The target is a bacterial WYL domain-containing protein: MVHLKVRFNRRAAFRVYDELNTNITEDEDGNLYTEIEIPNDYNLYNYVFFFGDLVEVLEPEEIRIKIKKMINKIAQKYIT

The starting binder is an antibody Fv: VH: EVQLQESGPSLVKPSQTLSLTCSVTGDSITRYRASWIRKFPGNKLEYMGYIGRRGRTLYHPSLKSRISITRDTSKNQYYLQLNSVTTEDTATYYCASLHQGVWGAGTTVTVSS VL: DIVLTQSPATLSVTPGDSVSLSCRASQSVSHFLHWYQQKSHESPRLLIKYAKFLMSGIPSRFSGSGSGTDFTLSINSVETEDFGMYFCQQSESKLFTFGGGTKLEIK

Predicted complex (target, then binder):
């Protein structure tokens, strides 16, 4: 299990409030901040990529680096 | 479970100020964003605006000069104030926490001489 | 603001019929489009979020589809409790807007 601090784009709010049973804080633009516990395996990538660009992992840095590496691998498949 | 209930006058004269209260039970309003929505005769809905969890507001541009949405966290209430009303402001007014799918029962306000 | 145009304005059907309700947006809202039901003397109820995801407790005869500017709410085999108003609502903008509604009524 890894403890993540995450930010969701405001457009995800109907899903976030429906699916997360956590303490959620909004910023002035309606973006949603919360903390989640998730297995540090492929399920973490499945969760994050399900939201697409509507989610950002803020902490911990090691997870941000893992996500960046996976995104680079994905992007290489679409370079012509 | 969170519940919302609107209250206020059912009749307001043209040029006066419409003032409504949204009373919240079951949780603190500091945890929610609240919206005001109205339904006109003829079943049209208009999103009037919201107040965020930290008190910041957003208003429909057509109402911006006349509307005020406020709250009192000690009373666990939200408020709608609409100035200089006309007969076109006759509607059923709702407060809602839209992202949680929670609406008040609505209160009907008639603007008439 | 983003204008949502619903059609038809009224849809008269017999229970058991299958129907489709249209919502068209004046500009792309991607998939940030939601459907509400409002029965007489009740508050609106969220049926479908993000174009196609049914809310908990909503019967499977309801479904949604579409993205961008064209969206459809479908009801397979209408039941008597389904009659009422249906609204679409977009959350692409911070300023939400609703469609003009479709009245589903008994023939």
């Amino acid at each position: 299990m890894v403890h993540l601090k995450v930010r969701f784009n405001r457009r995800a709010a109907f899903r976030v409030y429906d699916e997360l049973n956590t303490n959620i804080t909004e910023d002035e633009d309606g973006n949603l901040y919360t903390e989640i516990e998730i297995p540090n395996d492929y399920n973490l990538y499945n969760y994050v990529f399900f939201f697409g660009d509507l989610v950002e992992v803020l902490e911990p840095e090691e997870i941000r680096i893992k996500i960046k590496k996976m995104i680079n691998k994905i992007a290489q498949k679409y370079i012509t | 479970e969170v519940q919302l209930q609107e209250s206020g006058p059912s009749l307001v004269k043209p040029s006066q100020t419409l003032s409504l209260t949204c009373s919240v039970t079951g949780d603190s309003i500091t945890r929610y964003r609240a919206s005001w929505i109205r339904k006109f005769p003829g079943n049209k809905l208009e999103y009037m605006g919201y107040i965020g969890r930290r008190g910041r507001t957003l208003y429909h541009p057509s109402l911006k000069s006349r509307i005020s949405i406020t709250r009192d966290t000690s009373k666990n209430q939200y408020y709608l104030q609409l100035n200089s009303v006309t007969t076109e402001d006759t509607a059923t007014y709702y407060c809602a926490s839209l992202h949680q799918g929670v609406w008040g029962a609505g209160t009907t306000v008639t603007v008439s001489s | 603001d983003i204008v949502l145009t619903q059609s038809p304005a009224t849809l008269s059907v017999t229970p058991g019929d299958s129907v489709s309700l249209s919502c068209r947006a004046s500009q792309s809202v991607s998939h940030f489009l939601h459907w509400y039901q409002q029965k007489s003397h009740e508050s609106p109820r969220l049926l479908i979020k993000y174009a196609k995801f049914l809310m908990s407790g909503i019967p499977s005869r309801f479904s949604g589809s579409g993205s961008g500017t064209d969206f459809t709410l479908s009801i397979n085999s209408v039941e008597t409790e389904d009659f009422g108003m249906y609204f679409c609502q977009q959350s692409e903008s911070k300023l939400f807007t609703f469609g003009g509604g479709t009245k589903l009524e008994i023939k």

Binder residues carry H: or L: for the heavy or light chain and are numbered sequentially along each, while target residues have no prefix. The site centers on a helical stretch, where basic R10, R11 and R15 lie alongside aromatic F14 and Y17 and acidic D18. A nearby strand and loop add acidic E26, E28 and D29. The light chain covers much of the helical stretch, CDR-H3 meets the aromatic rings, and heavy-chain arginines face the acidic patch.

Every structure and outcome here is a computed prediction, with no laboratory measurement behind it. Each candidate is built on and compared with the reference, the best design so far.

The L:F32Y plus L:K94Y form of the binder is predicted to grip the target far less tightly. In the reference, L:F32 rests against R11 and L54, while L:K94 lies along R10 and forms a salt bridge with D29. Tyrosine cannot supply that charge, but the candidate has no reliable pose, and neither swap can be singled out.

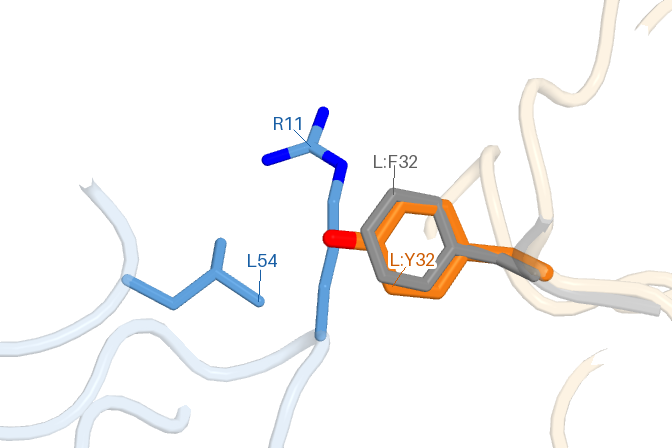
L:F32Y is laid onto the reference pose beside R11 and L54, with the old side chain gray, the new one orange and target residues blue. Only one of the repeated predictions is pictured each time, with dashes for its possible hydrogen bonds; the text follows the consensus of the predictions, so the two can differ.

If the binder is edited by L:Y50N, it is expected to bind about as strongly. The CDR-L2 tyrosine hydrogen-bonds to the backbone of R11, A12, F14 and R15, whereas the shorter asparagine only grazes F14 and R15. A residue rich in contacts can evidently still be replaceable. The reference stays.

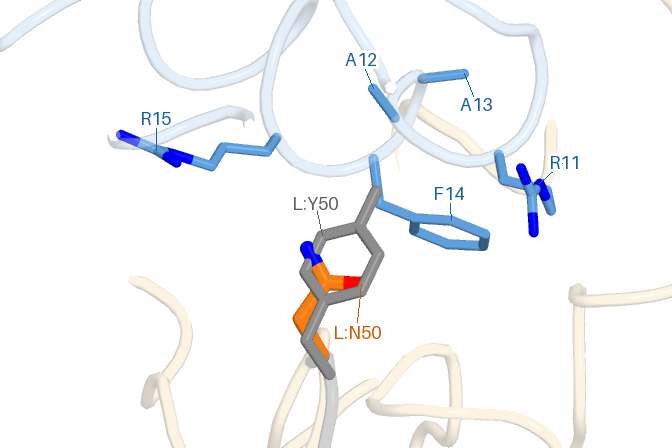
L:Y50N is shown with target residues R11 to R15.

For the variant with H:L98R and L:Y50L, the computed verdict is an impaired binder. In CDR-H3, H:L98 only brushes F14, while the arginine reaches Y17. L:L50 leans on R15 but lacks the tyrosine's hydrogen bonds, and the pose shifts. Since losing that tyrosine was tolerated before, the new arginine is a reasonable suspect, though it is not tested alone.

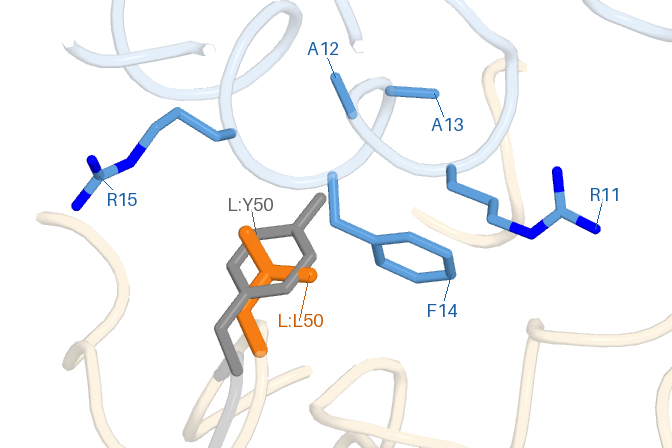
L:Y50L is shown with target residues R11 to R15.

For L:K49Q, the predicted effect on binding is roughly null. This framework lysine gives up its salt bridge with D18, and glutamine instead packs against F14 and hydrogen-bonds to the R15 backbone. The new contacts may offset the lost charge pair. The swap is not kept.

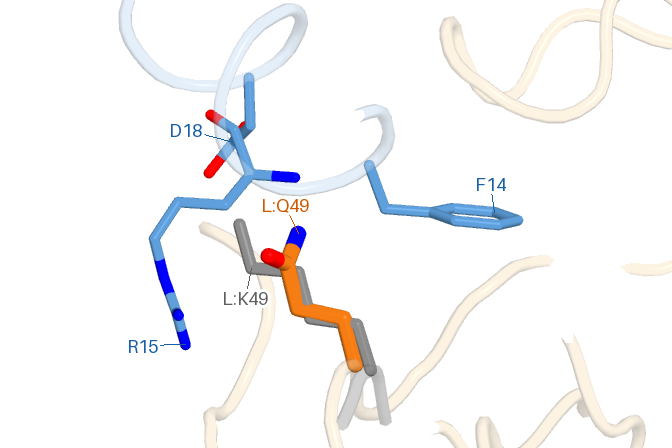
L:K49Q is shown with F14, R15 and D18.

Here L:Y50N and L:E92D are examined together, and modelled binding is essentially unaffected. The asparagine touches R15. In CDR-L3, the shorter aspartate loses glutamate's packing against R11 but keeps the salt bridge to it, along with backbone hydrogen bonds to R10 and R11. Either acid seems to serve, and the reference is unchanged.

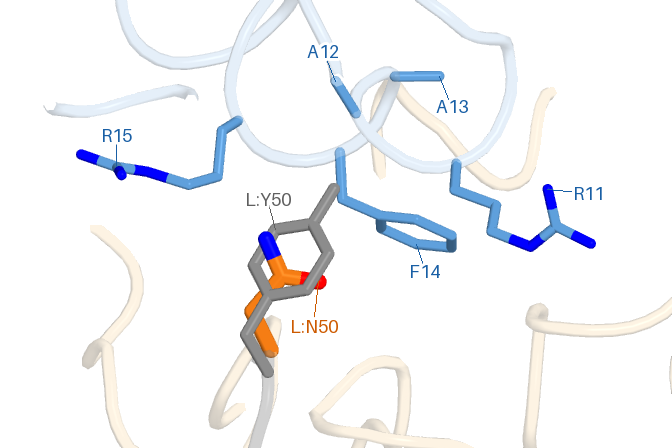
L:Y50N is shown beside the target stretch from R11 to R15.

Placed in the reference, H:R31Y and L:F32L appear unfavorable to predicted binding. Position H:31 in CDR-H1 stays peripheral, skimming N23 before and both Y17 and N23 after. In CDR-L1, leucine keeps the contact with R11 but no longer reaches L54. Losing that hydrophobic contact is a plausible cause, although the swaps are not separated.

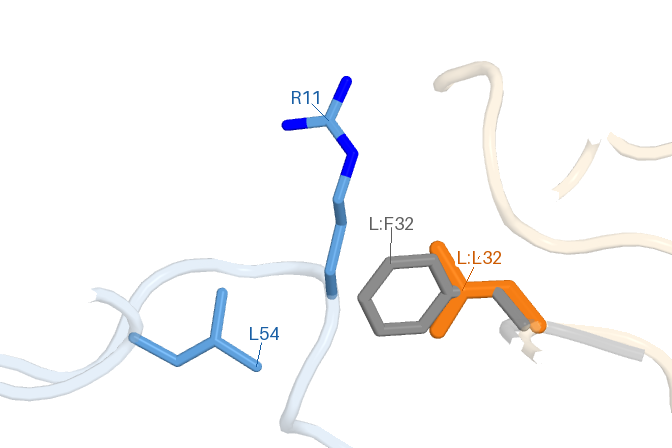
L:F32L is shown with R11 and L54.

The H:R56K plus L:F53Y form is predicted to grip the target more tightly. In CDR-H2, lysine still lies against E28, though without arginine's salt bridge to it. In CDR-L2, either ring makes only glancing contact with R15. These contacts do not explain the gain, but both swaps enter the new reference.

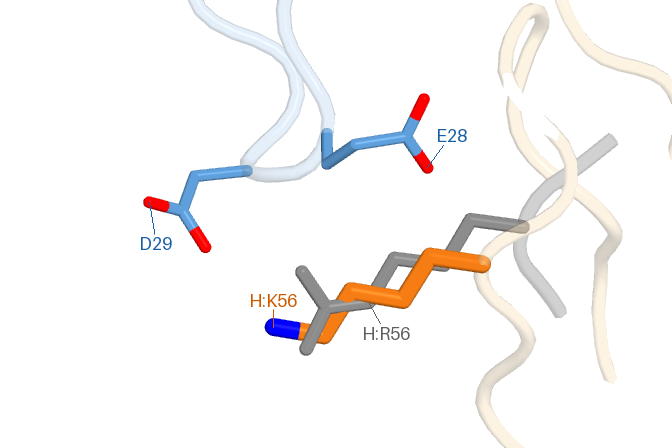
H:R56K is shown with E28 and D29.

If this reference is edited by H:Q100Y, it is expected to bind less strongly. Glutamine and tyrosine both sit against Y17 from CDR-H3, so the contacts offer no clear cause. Facing an aromatic target residue with another large ring is not automatically a gain.

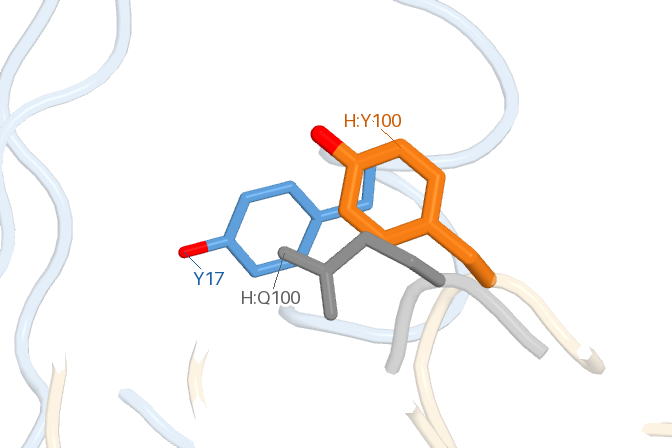
H:Q100Y is shown with Y17.

For the variant with H:Q100H and L:S93L, the computed verdict is an improved binder. Histidine maintains the contact with Y17, and leucine in CDR-L3, like serine, hardly reaches R10. A compact polar ring may suit the space beside Y17 better than tyrosine does, but the credit cannot be divided between the swaps. Both are carried forward.

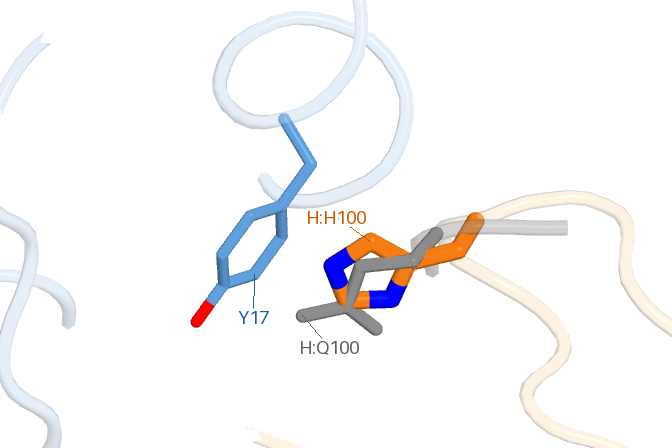
H:Q100H is shown with Y17.

For L:E92A, the predicted effect on binding is strongly unfavorable. The salt bridge with R11 and the backbone hydrogen bonds to R10 and R11 disappear, and the binder takes a different pose, with the alanine backbone bonding to R15. Given that aspartate was tolerated, this suggests that a negative charge here holds CDR-L3 in place against the target's arginines.

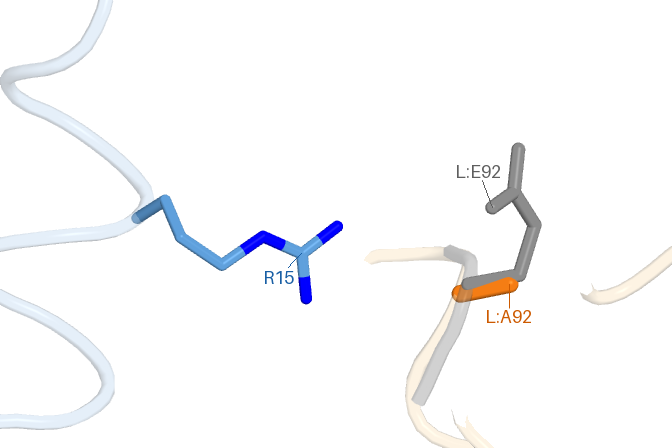
L:E92A is shown near R15, with the earlier binder laid onto the candidate's pose.

Here H:H100L and L:M55Y are examined, and modelled binding is greatly diminished. Leucine still meets Y17, and the CDR-L2 tyrosine presses on D18, which methionine only grazed. Elsewhere, H:R53 loses its hydrogen bonds to Y17 and the I24 backbone. The added packing may come at the expense of polar contacts across the interface.

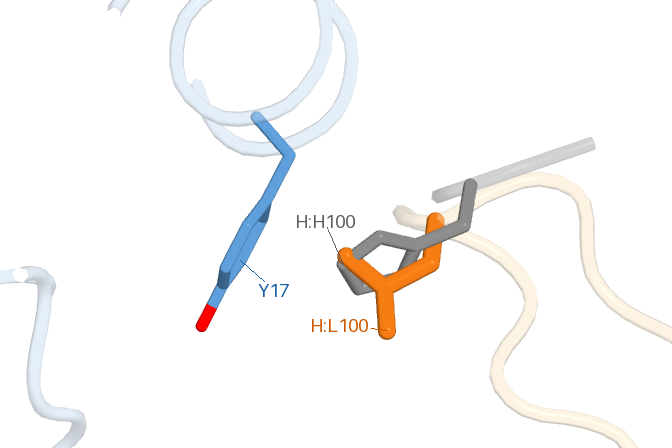
H:H100L is shown with Y17.

Placed in the reference, H:L98Y and L:Y50F appear highly unfavorable to predicted binding, and no dependable pose emerges. Phenylalanine lacks the hydroxyl that lets L:Y50 bond to the helix backbone, yet asparagine gave up those bonds at no evident cost. Crowding from the larger residue at H:98, close to F14, is therefore a possible explanation.

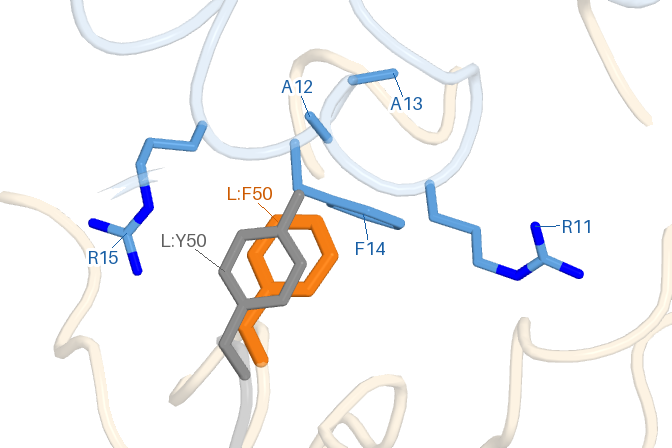
L:Y50F is laid onto the reference pose beside target residues R11 to R15.

The H:H100F plus L:M55L form is predicted to grip the target far less tightly. Phenylalanine stays against Y17, while leucine loses methionine's faint contact with D18. Packing of L:K49 on F14 and L:Y53 on R15 also goes. Tyrosine, leucine and phenylalanine at H:100 have now all accompanied losses, hinting at a preference for modestly sized polar residues, although the L:M55 swaps may contribute.

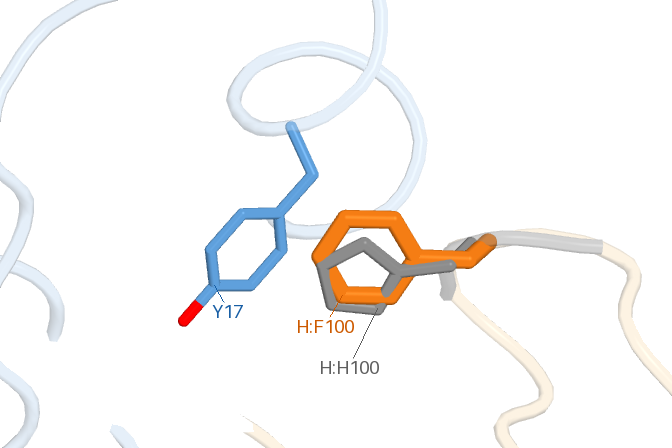
H:H100F is shown with Y17.

If the binder is edited by L:L93F and L:F96I, it is expected to bind much less strongly. Position L:93 remains at the fringe of R10. Further along CDR-L3, L:F96 packs against F14, whereas isoleucine makes no lasting contact with the target. Loss of that aromatic pairing is the more direct explanation, though H:R53 also loses its hydrogen bonds to Y17 and I24.

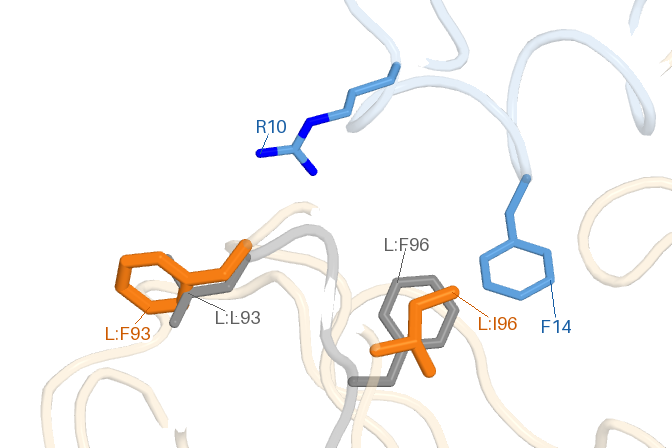
L:L93F and L:F96I are shown with R10 and F14.

For the variant with H:L98I and L:H34N, the computed verdict is a severely impaired binder. Both original residues border F14, with L:H34 of CDR-L1 packed against it and H:L98 just in reach. The candidate has no trustworthy pose to inspect, but the space around F14 may be sensitive even to modest changes of shape.

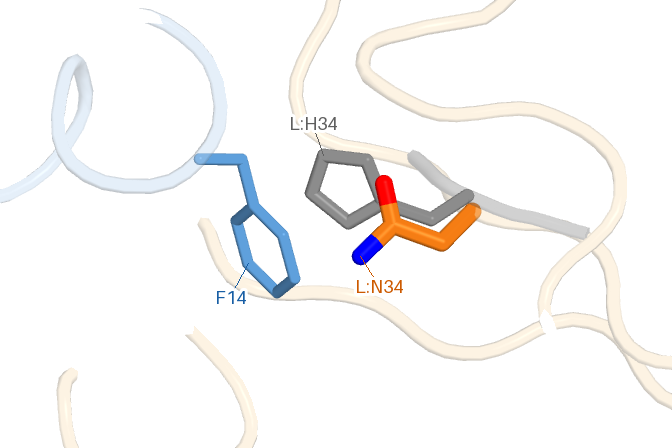
L:H34N is laid onto the reference pose beside F14.

For H:H99I with L:S91D, the predicted effect on binding is strongly unfavorable, again without a reliable pose. In the reference, H:H99 nestles among A13, F14 and Y17, and the L:S91 backbone hydrogen-bonds to R10. Branched isoleucine may fit poorly where a flat ring sat, or aspartate may bring charge into a confined spot.

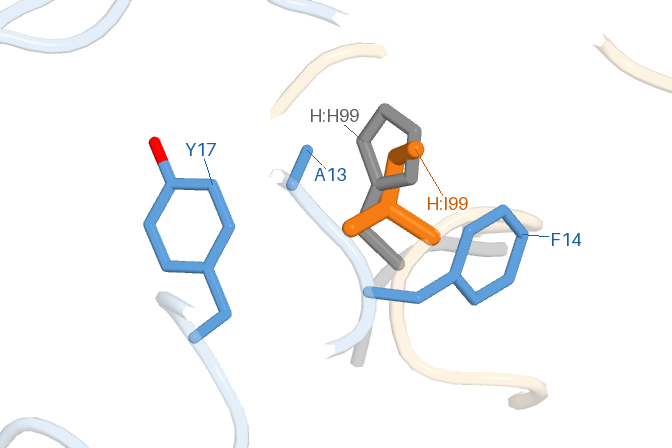
H:H99I is laid onto the reference pose beside A13, F14 and Y17.

Here L:S91P and L:L93S are examined, and modelled binding is greatly diminished, with no convincing pose. Serine at L:93, on the edge of R10, was compatible with earlier references, so suspicion falls on proline. It restricts the backbone and removes an amide hydrogen, which could distort the loop where L:S91 bonds to R10.

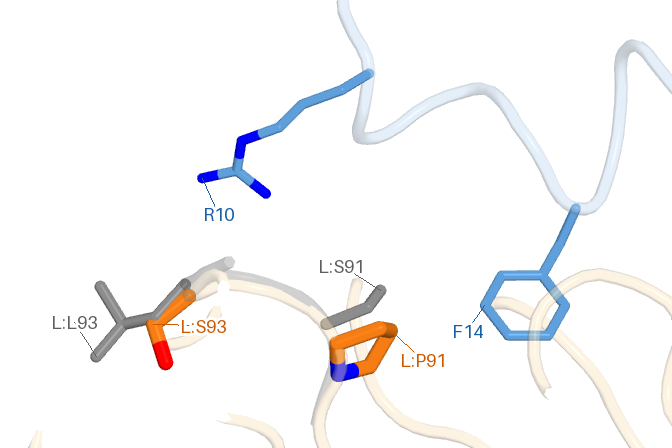
L:S91P and L:L93S are laid onto the reference pose beside R10 and F14.

Placed in the reference, H:R53Q appears favorable to predicted binding. The CDR-H2 arginine hydrogen-bonds to Y17 and the I24 backbone and lies against E26. Glutamine gives up Y17 but bonds to the backbone of both I24 and E26, packing along T25 and E26. Its amide can donate and accept hydrogen bonds, which probably suits this exposed backbone. The gain comes despite the loss of a salt bridge between H:K56 and D29, and the swap is kept.

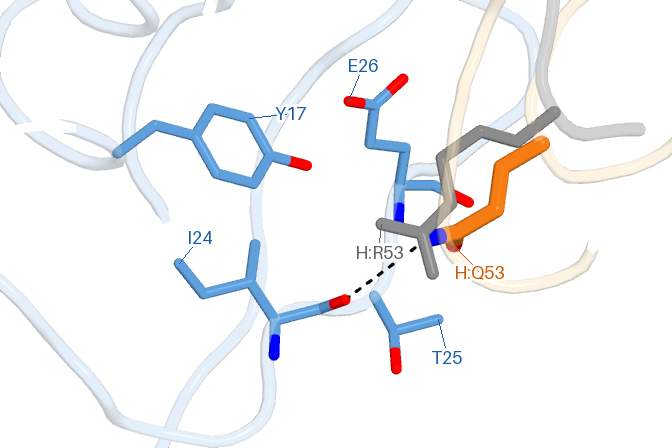
H:R53Q is shown with Y17, I24, T25 and E26.

The best design overall carries H:R53Q, H:R56K, H:Q100H, L:F53Y and L:S93L, and is predicted to bind far better than the start: VH: EVQLQESGPSLVKPSQTLSLTCSVTGDSITRYRASWIRKFPGNKLEYMGYIGQRGKTLYHPSLKSRISITRDTSKNQYYLQLNSVTTEDTATYYCASLHHGVWGAGTTVTVSS VL: DIVLTQSPATLSVTPGDSVSLSCRASQSVSHFLHWYQQKSHESPRLLIKYAKYLMSGIPSRFSGSGSGTDFTLSINSVETEDFGMYFCQQSELKLFTFGGGTKLEIK

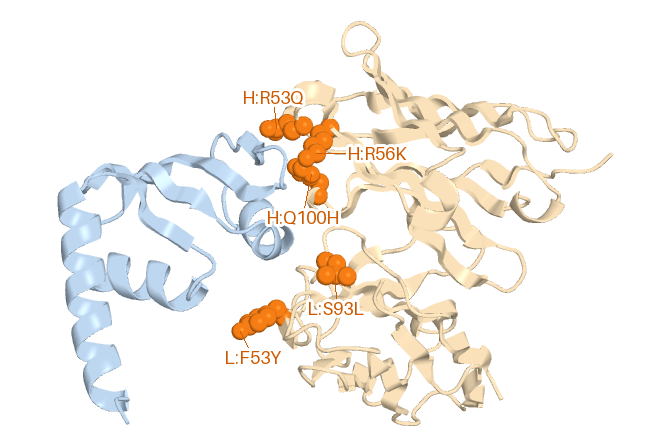
The whole final complex is shown with the target pale blue, the binder pale orange and side chains that differ from the start as orange spheres.

Against this target, the predictions favor a close-fitting surround for F14 and Y17, built from the rings of H:H99, L:H34 and L:F96, with leucine retained at H:98 and a compact polar residue such as histidine at H:100. They also favor keeping L:F32 against R11 and L54, L:K94 opposite D29, and serine at L:91. Most of these preferences come from paired swaps, as does the support for H:K56, L:Y53 and L:L93, so individual contributions remain uncertain.

Single swaps give firmer guidance: an acid at L:92 to pair with R11, and a neutral amide at H:53 to bond with the backbone from I24 to E26. There is some freedom at L:49 and L:50, which accept glutamine and asparagine respectively. The predictions argue against removing the L:92 charge, reshaping the residues around F14, placing proline at L:91, or putting a bulky hydrophobic side chain at H:100.